Scientist: The target is a SnoaL-like domain-containing protein from Streptomyces, with this sequence: MSDGSGSEAQAGTITAWITSATEKDVGKFLSCFTEDVVDEDVPTGRVLRGHGELAAEFTAWVGAVPDCTRQERSRLVSGDRASVEWAVTGTLRHAFGKLDFPQALGRSFAYPGVAFLEFAPDGRIRRVKTYWDLTRLLFQLGLLTADSVGRTA

The starting design is a 66-residue minibinder: SRREERRRRKERILELYEELLEMLEQKIKEREESGDNDPEFPFIIRNYRRNYMIIARAYERLRRED

Here is the predicted structure of the unmutated complex.
Amino acid sequence: MSDGSGSEAQAGTITAWITSATEKDVGKFLSCFTEDVVDEDVPTGRVLRGHGELAAEFTAWVGAVPDCTRQERSRLVSGDRASVEWAVTGTLRHAFGKLDFPQALGRSFAYPGVAFLEFAPDGRIRRVKTYWDLTRLLFQLGLLTADSVGRTA
Amino acid sequence: SRREERRRRKERILELYEELLEMLEQKIKEREESGDNDPEFPFIIRNYRRNYMIIARAYERLRRED
């Protein structure tokens, strides 16, 4: 088990990371990460490197989903690693990257996910790997439907 | 016109599916070729393949609609 000050820093970082999304506070968000952070979104294979790319993505997301909330469901911290289960909700109000479809605007979504974190010695996050269900989001946005995937009675 | 808007919407959705399928196909190929020792590798690959299958099916059905 790490010393108490290391564990407290990591716990504080996780809390700040989760709450920054709901608060839409890019400065608080970036403060959670080392400058050389690598953030992988497993469902899409997208990888963001460093504060610049993270800031751009965060800013685009909170602009597109202004009512986004992110709730922690559980955490497990061990050594320089953690796992965090979360749930996100929101409504797509503006285009977000490739999600640029009028029929998706105004649609609400809710999905769980899990992130695996690696910490630097100062308690900041140096690596994130995130798992969630891409097709679930596409269904919620009306970009996939039961008819499009051949659902049968 | 409403007809023209529906056709344009269909074309844009097909384009999204194509981009996602290409991305997933590339990620599957990369993971299969790397010999990755990540203990989560089978789950990651299964996730990519599941998403690919769902989107590919939707693509073929939508492409054939008039």

Where does it sit on the target?

Colleague: Every structure and binding outcome here is a model's prediction, and none is an experimental measurement. Binder helix 1 runs past the target's K98 to F101 loop, L143 and L144, and on to T44 and G45. Helix 2 meets target V42, Y131, D133 and T135, then the stretch from D147 to G150.

Scientist: The first round is L16S, in helix 1. What happens?

Colleague: Predicted affinity decreases. L16 rests against target F101, and with serine the binder can no longer be placed reliably. A small polar side chain probably leaves that aromatic ring poorly covered. The starting design remains the current lead.

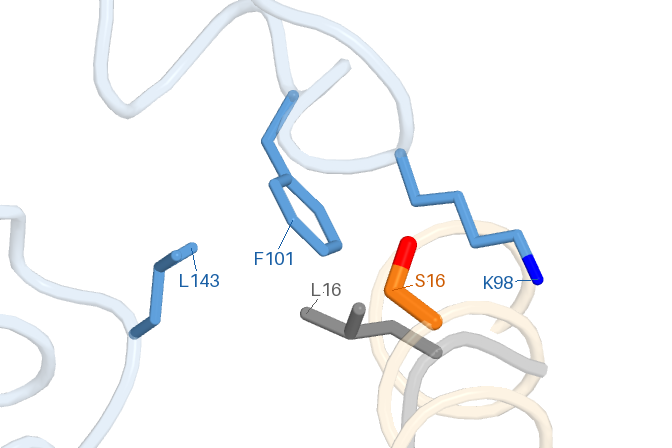
L16S near target K98, F101 and L143, with the old side chain in gray, the new one in orange and target residues in blue. Here and below, any dashes link polar atoms that lie close in one sampled model; the text counts only contacts that most of the models share.

Scientist: What about R12K, L16F and N47L together?

Colleague: This design ranks higher and becomes the current lead, carrying all three forward. F16 extends beyond target F101 to K98, L99 and L138. K12 keeps arginine's contact with F101 and its hydrogen bond to the target's D100 backbone, and adds a salt bridge to D100. In helix 2, N47 only grazes target P43, and L47 has no consistent partner. Binder R9 also loses target Q103. The broader hydrophobic coverage and the charge pair are both plausible causes, but neither is isolated.

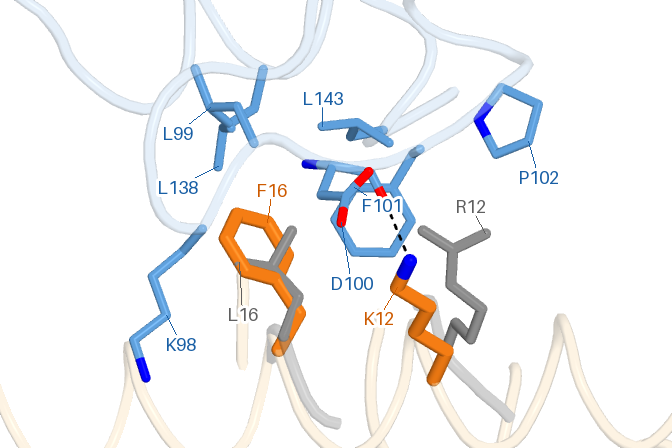
L16F and R12K beside target K98, L99, D100, F101 and L138.

Scientist: How do I13E, A58Y and R61I fare?

Colleague: They rank far lower, with no dependable binding position. In the current lead, I13 touches target F101, while in helix 2 A58 meets target S148, and R61 hydrogen-bonds to the D147 backbone and lies along S148 and V149. A charge beside the ring, crowding by tyrosine or a lost hydrogen bond could each contribute.

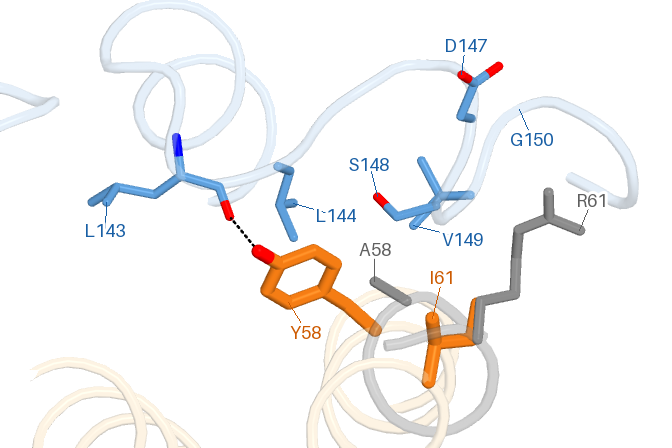
A58Y and R61I near target D147, S148 and V149.

Scientist: And E19P, L20V and R31I, all in helix 1?

Colleague: The predicted effect is negative, and the binder's placement becomes uncertain. The changes remove E19's salt bridge to target K98 and R31's to target E40, although R31 also sits near the like-charged target K129. L20 only brushes target L134 and L138. Proline tends to disrupt helices, but its share cannot be separated.

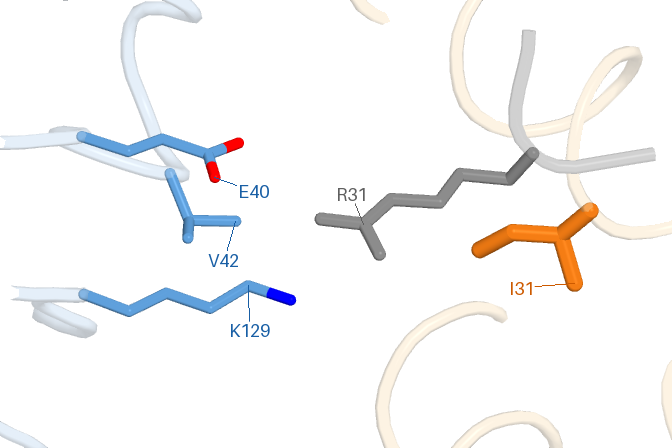
R31I with target E40, V42 and K129.

Scientist: What does I13Q do alone?

Colleague: It underperforms in silico. Glutamine still touches target F101 and even adds a hydrogen bond to Q103. That suggests a hydrophobic side chain against the ring is worth more than this polar link.

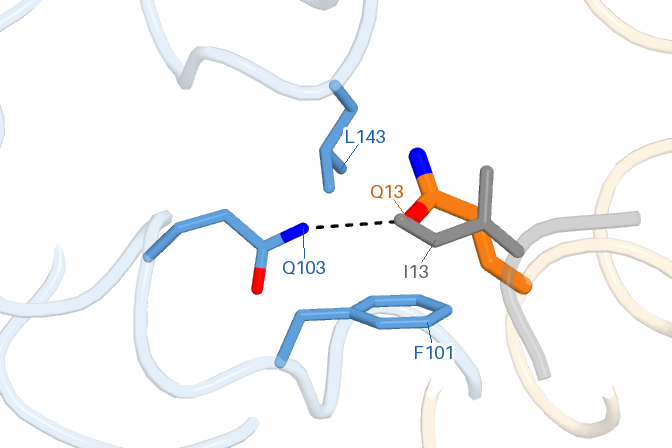
I13Q beside target F101, Q103 and L143.

Scientist: What about D66P, at the binder's C-terminus?

Colleague: The ranking is essentially unchanged, so the current lead stays. Neither aspartate nor proline makes lasting contact with the target from this loop position.

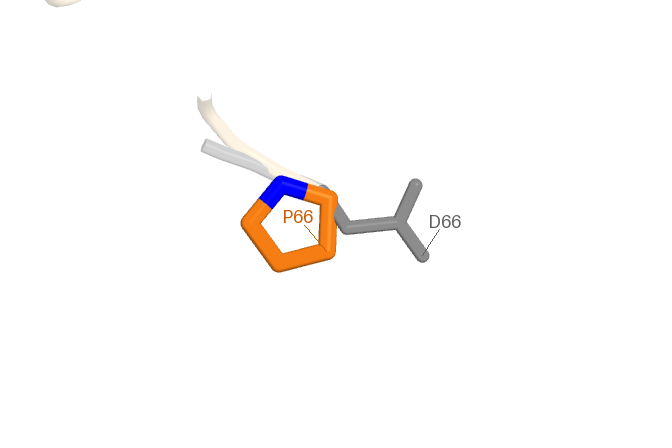
D66P, with no target residue near enough to draw.

Scientist: How does K12N compare?

Colleague: Predicted affinity decreases. Asparagine loses both the salt bridge and the backbone hydrogen bond to target D100, and scarcely reaches F101. It is probably too short for this loop, and it has no charge to complement the aspartate.

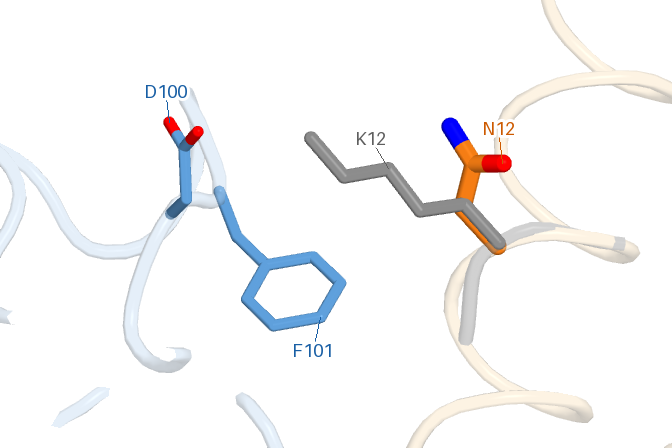
K12N next to target D100 and F101.

Scientist: And K12M with M23F and I54N?

Colleague: That combination ranks lower. M12 keeps target F101 but gives up D100. F23 adds target G45 to methionine's contact with T44. In helix 2, N54 keeps target T135 but loses isoleucine's contact with F139. Elsewhere, binder N51 gains a hydrogen bond to T135, and F16 loses target L99. The losses seem to outweigh the gains, though no single change can be blamed.

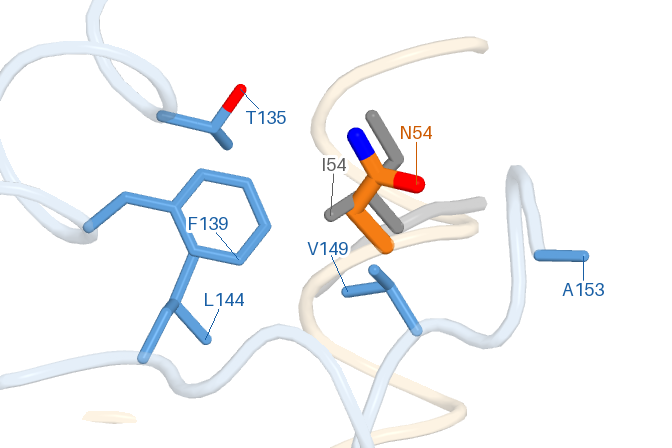
I54N near target T135, F139 and L144.

Scientist: What happens with N51L, in helix 2?

Colleague: Its predicted effect is negative. Asparagine touches target T135, whereas leucine meets P43 instead. Binder E40 now lies against target K129 but loses its hydrogen bond to Y131, and binder R50 loses its salt bridge to target D133. Leucine may shift how the helix sits, at the expense of these polar contacts.

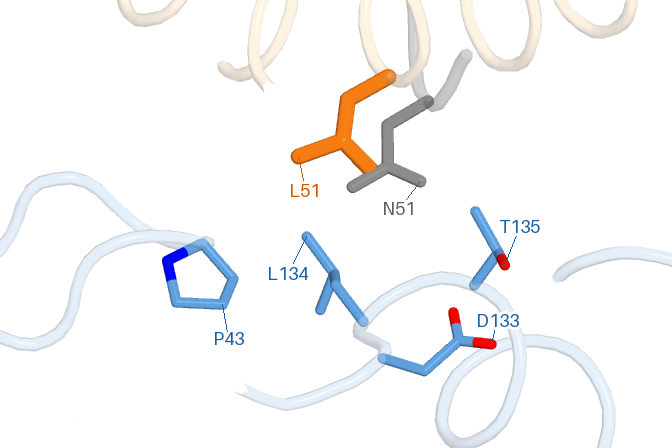
N51L among target P43, D133, L134 and T135.

Scientist: What comes of Y17L, R31Y and R61H?

Colleague: Together they underperform in silico. L17 still touches target L144, but cannot make tyrosine's hydrogen bond to the L143 backbone. Y31 gives up the salt bridge to target E40 and only skims K129. H61 keeps the target's D147 backbone bond and S148, and leans on D147 in place of V149. Any of these losses might matter.

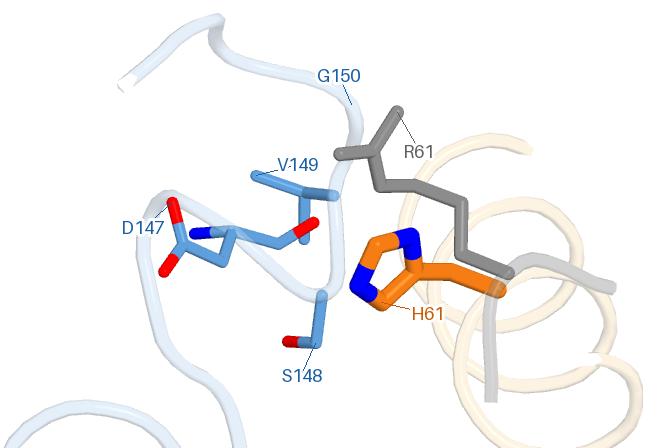
R61H beside target D147, S148 and V149.

Scientist: How about E40G, R57K and A58G, all in binder helix 2?

Colleague: Predicted affinity stays about level, and the changes are not kept. G40 loses glutamate's hydrogen bond to target Y131. K57 still touches target V149 but lacks arginine's hydrogen bonds to its backbone and to T152. G58 retains only faint contact with target S148, and binder R50 ends up near the positive target R151. The contacts don't explain why all this costs so little.

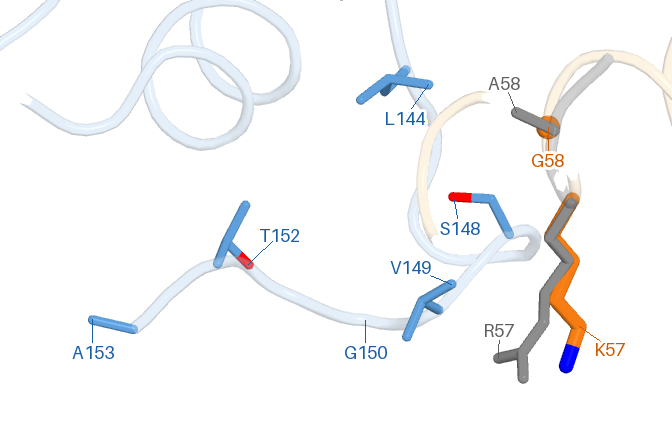
R57K and A58G near target S148, V149 and T152.

Scientist: What does R50L do?

Colleague: It ranks lower. Arginine forms a salt bridge with target D133 and a hydrogen bond with T135, while leucine finds no regular partner. This polar patch appears to reward a long, positive hydrogen-bond donor.

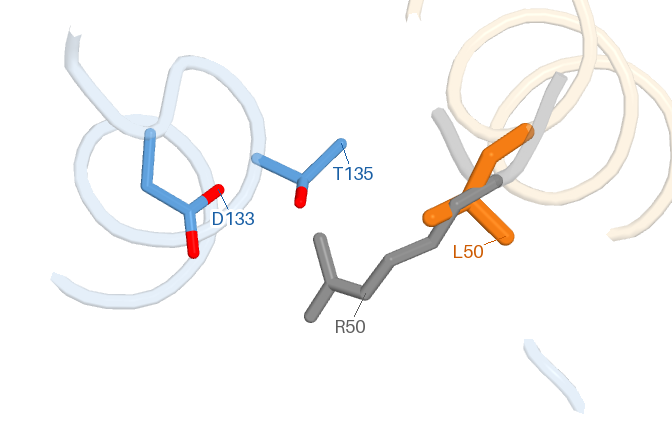
R50L with target D133 and T135.

Scientist: And F43K, R50H and R61E together?

Colleague: The predicted effect is roughly neutral, so the current lead stands. K43 loses phenylalanine's light touch on target Y131, H50 loses D133 and hardly reaches T135, and E61 leaves the D147 to V149 stretch. Binder F16 and A58 also lose target L99 and S148, respectively. However, binder R6, R9 and K10 all gain contact with target V149. That may compensate, which would mean the cost of losing R50 depends on its surroundings.

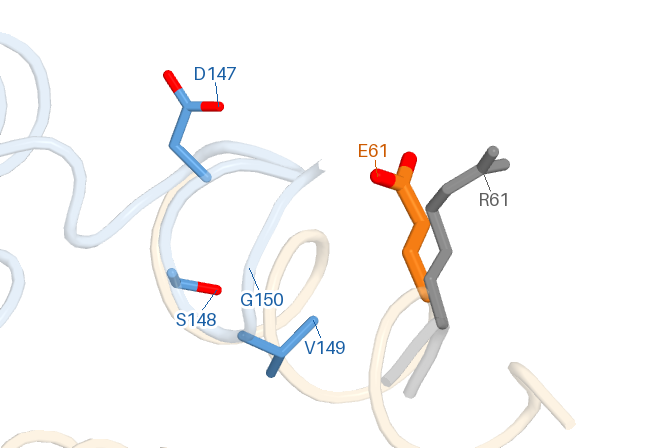
R61E near target D147, S148 and V149.

Scientist: What about K12F, D38Q and I54M?

Colleague: Predicted affinity decreases sharply, and no reliable arrangement of the complex emerges. The changes remove the charges that pair K12 with target D100 and the binder's loop residue D38 with target K129. They also replace the isoleucine lying against target T135 and F139. Losing K12 fits the K12N result, but the other changes may contribute.

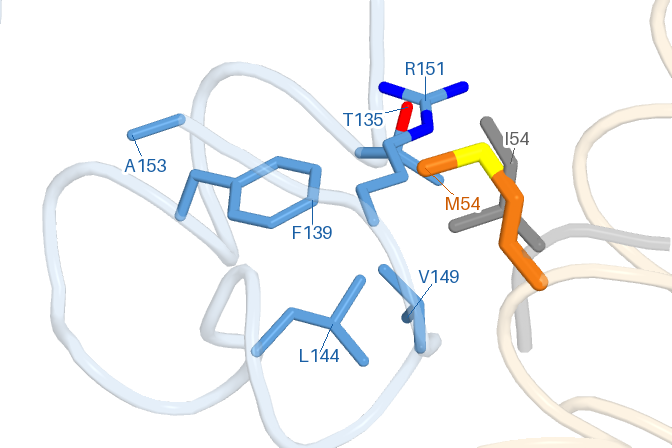
I54M beside target T135, F139 and L144.

Scientist: How does D38W fare by itself?

Colleague: It ranks about the same and is not adopted. Tryptophan loses the salt bridge to target K129 without settling on another partner, while binder N51 gains a hydrogen bond to target T135. The bridge looks dispensable, as charge pairs exposed to water often are.

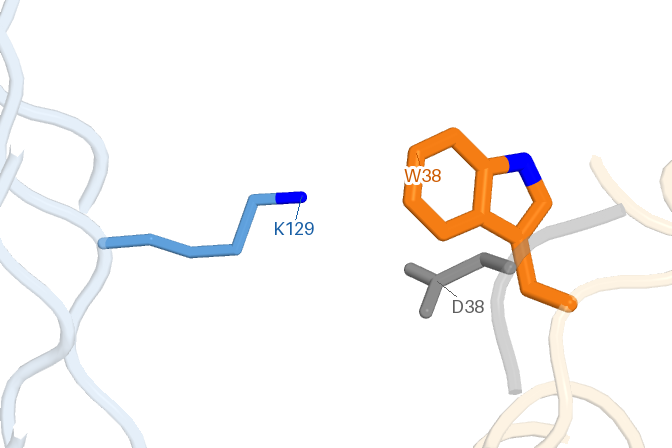
D38W with target K129.

Scientist: And the binder's E40G alone?

Colleague: There is no appreciable difference in silico, so glutamate stays. The hydrogen bond to target Y131 disappears. Binder Y17 gains contact with target L143, while F16 loses target L99 and A58 loses target S148. Both rounds containing E40G suggest that this hydrogen bond adds little.

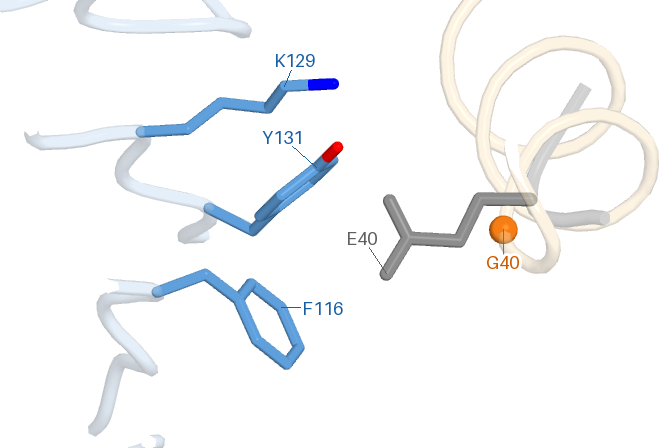
Binder E40G near target F116, K129 and Y131.

Scientist: What happens with N51Q?

Colleague: Predicted affinity increases, and Q51 joins the current lead. Glutamine keeps asparagine's contact with target T135, reaches P43 and L134, and hydrogen-bonds to the P43 backbone. Its extra methylene probably carries the amide within range of that backbone. Leucine also reaches P43, but has no polar group to offer it.

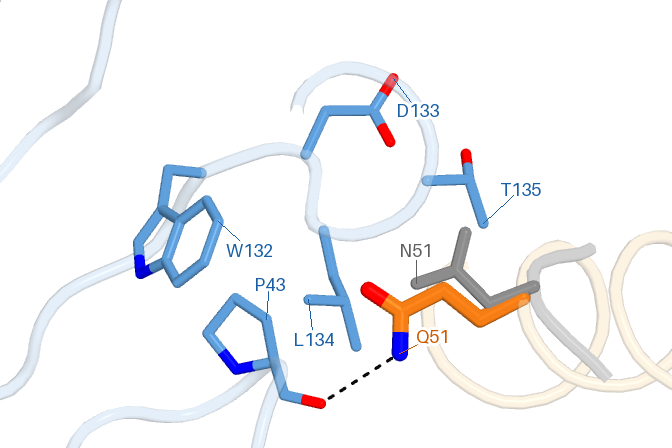
N51Q among target P43, L134 and T135.

Scientist: What does I44A do, in helix 2?

Colleague: It outperforms the current lead in silico and is carried forward. Isoleucine sits against target Y131, which alanine only grazes. Yet binder Q51 gains a hydrogen bond to the target's L134 backbone, and binder E19 settles against target K98. The smaller side chain may let the binder seat itself better, trading local contact for a closer fit elsewhere.

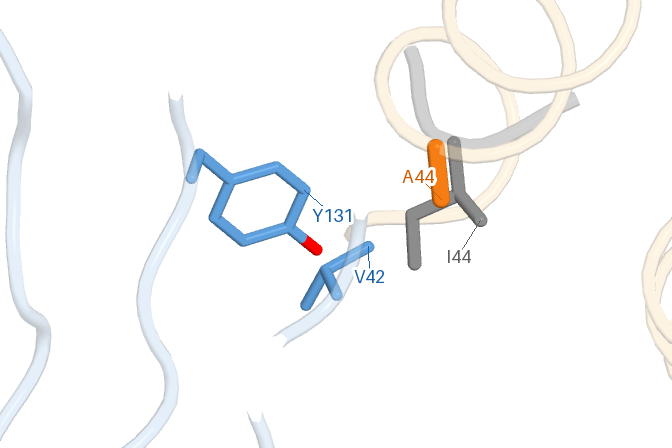
I44A beside target V42 and Y131.

Scientist: How does Q51I compare?

Colleague: The predicted effect is strongly negative, so glutamine stays. Isoleucine touches target P43, L134 and T135, but the hydrogen bonds to the P43 and L134 backbones vanish, and binder I55 loses T135. Filling the space seems insufficient, perhaps because covering polar backbone groups without a partner is costly.

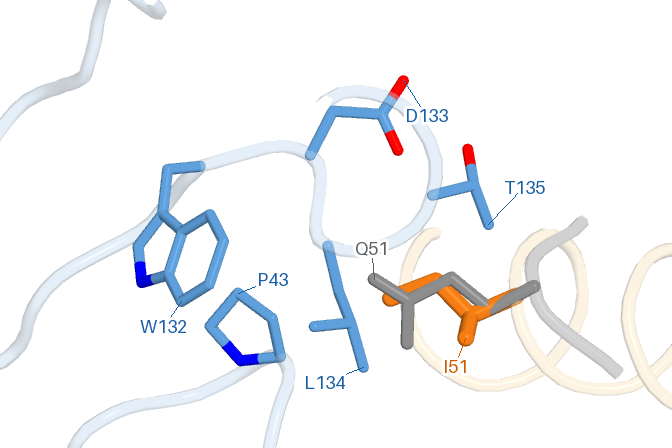
Q51I among target P43, L134 and T135.

Scientist: Which design comes out best overall?

Colleague: The one carrying R12K, L16F, I44A, N47L and N51Q. It ranks far higher than the start, and its interface is predicted with confidence. Its sequence is: SRREERRRRKEKILEFYEELLEMLEQKIKEREESGDNDPEFPFAIRLYRRQYMIIARAYERLRRED

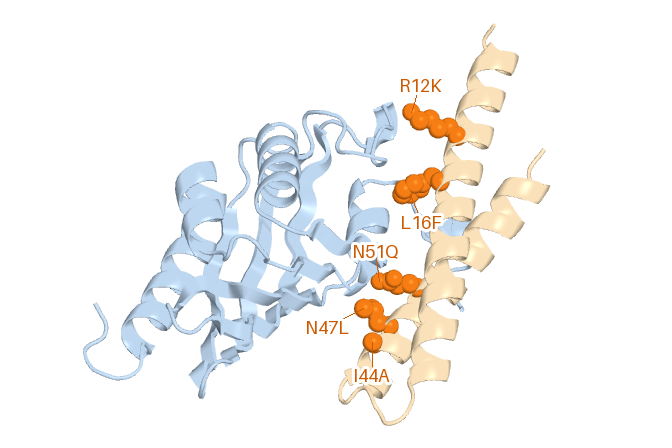
The whole final complex, with the target in pale blue, the binder in pale orange and side chains that differ from the start as orange spheres.

Scientist: So what does this target want from a binder?

Colleague: On helix 1, the predictions favor hydrophobic coverage around target F101, from isoleucine at 13 and a large nonpolar residue at 16, with lysine at 12 pairing with target D100. F16 gives broad coverage, though its benefit is never separated from the accompanying changes.

On helix 2, they favor glutamine at 51, long and polar enough to bond with the target's P43 and L134 backbones, along with a small residue at 44 and arginine at 50 facing target D133. Binder Y17, bonded to the target's L143 backbone, and I54, against target F139, look worth keeping, but that evidence comes only from combined changes. Binder positions 38, 40 and 66 tolerate the replacements tried alone.

The predictions argue against polar residues at 13 and 16, a short neutral one at 12, and purely hydrophobic ones at 50 and 51. They favor matching each side chain's size and chemistry to its partner, even where that means giving up a contact.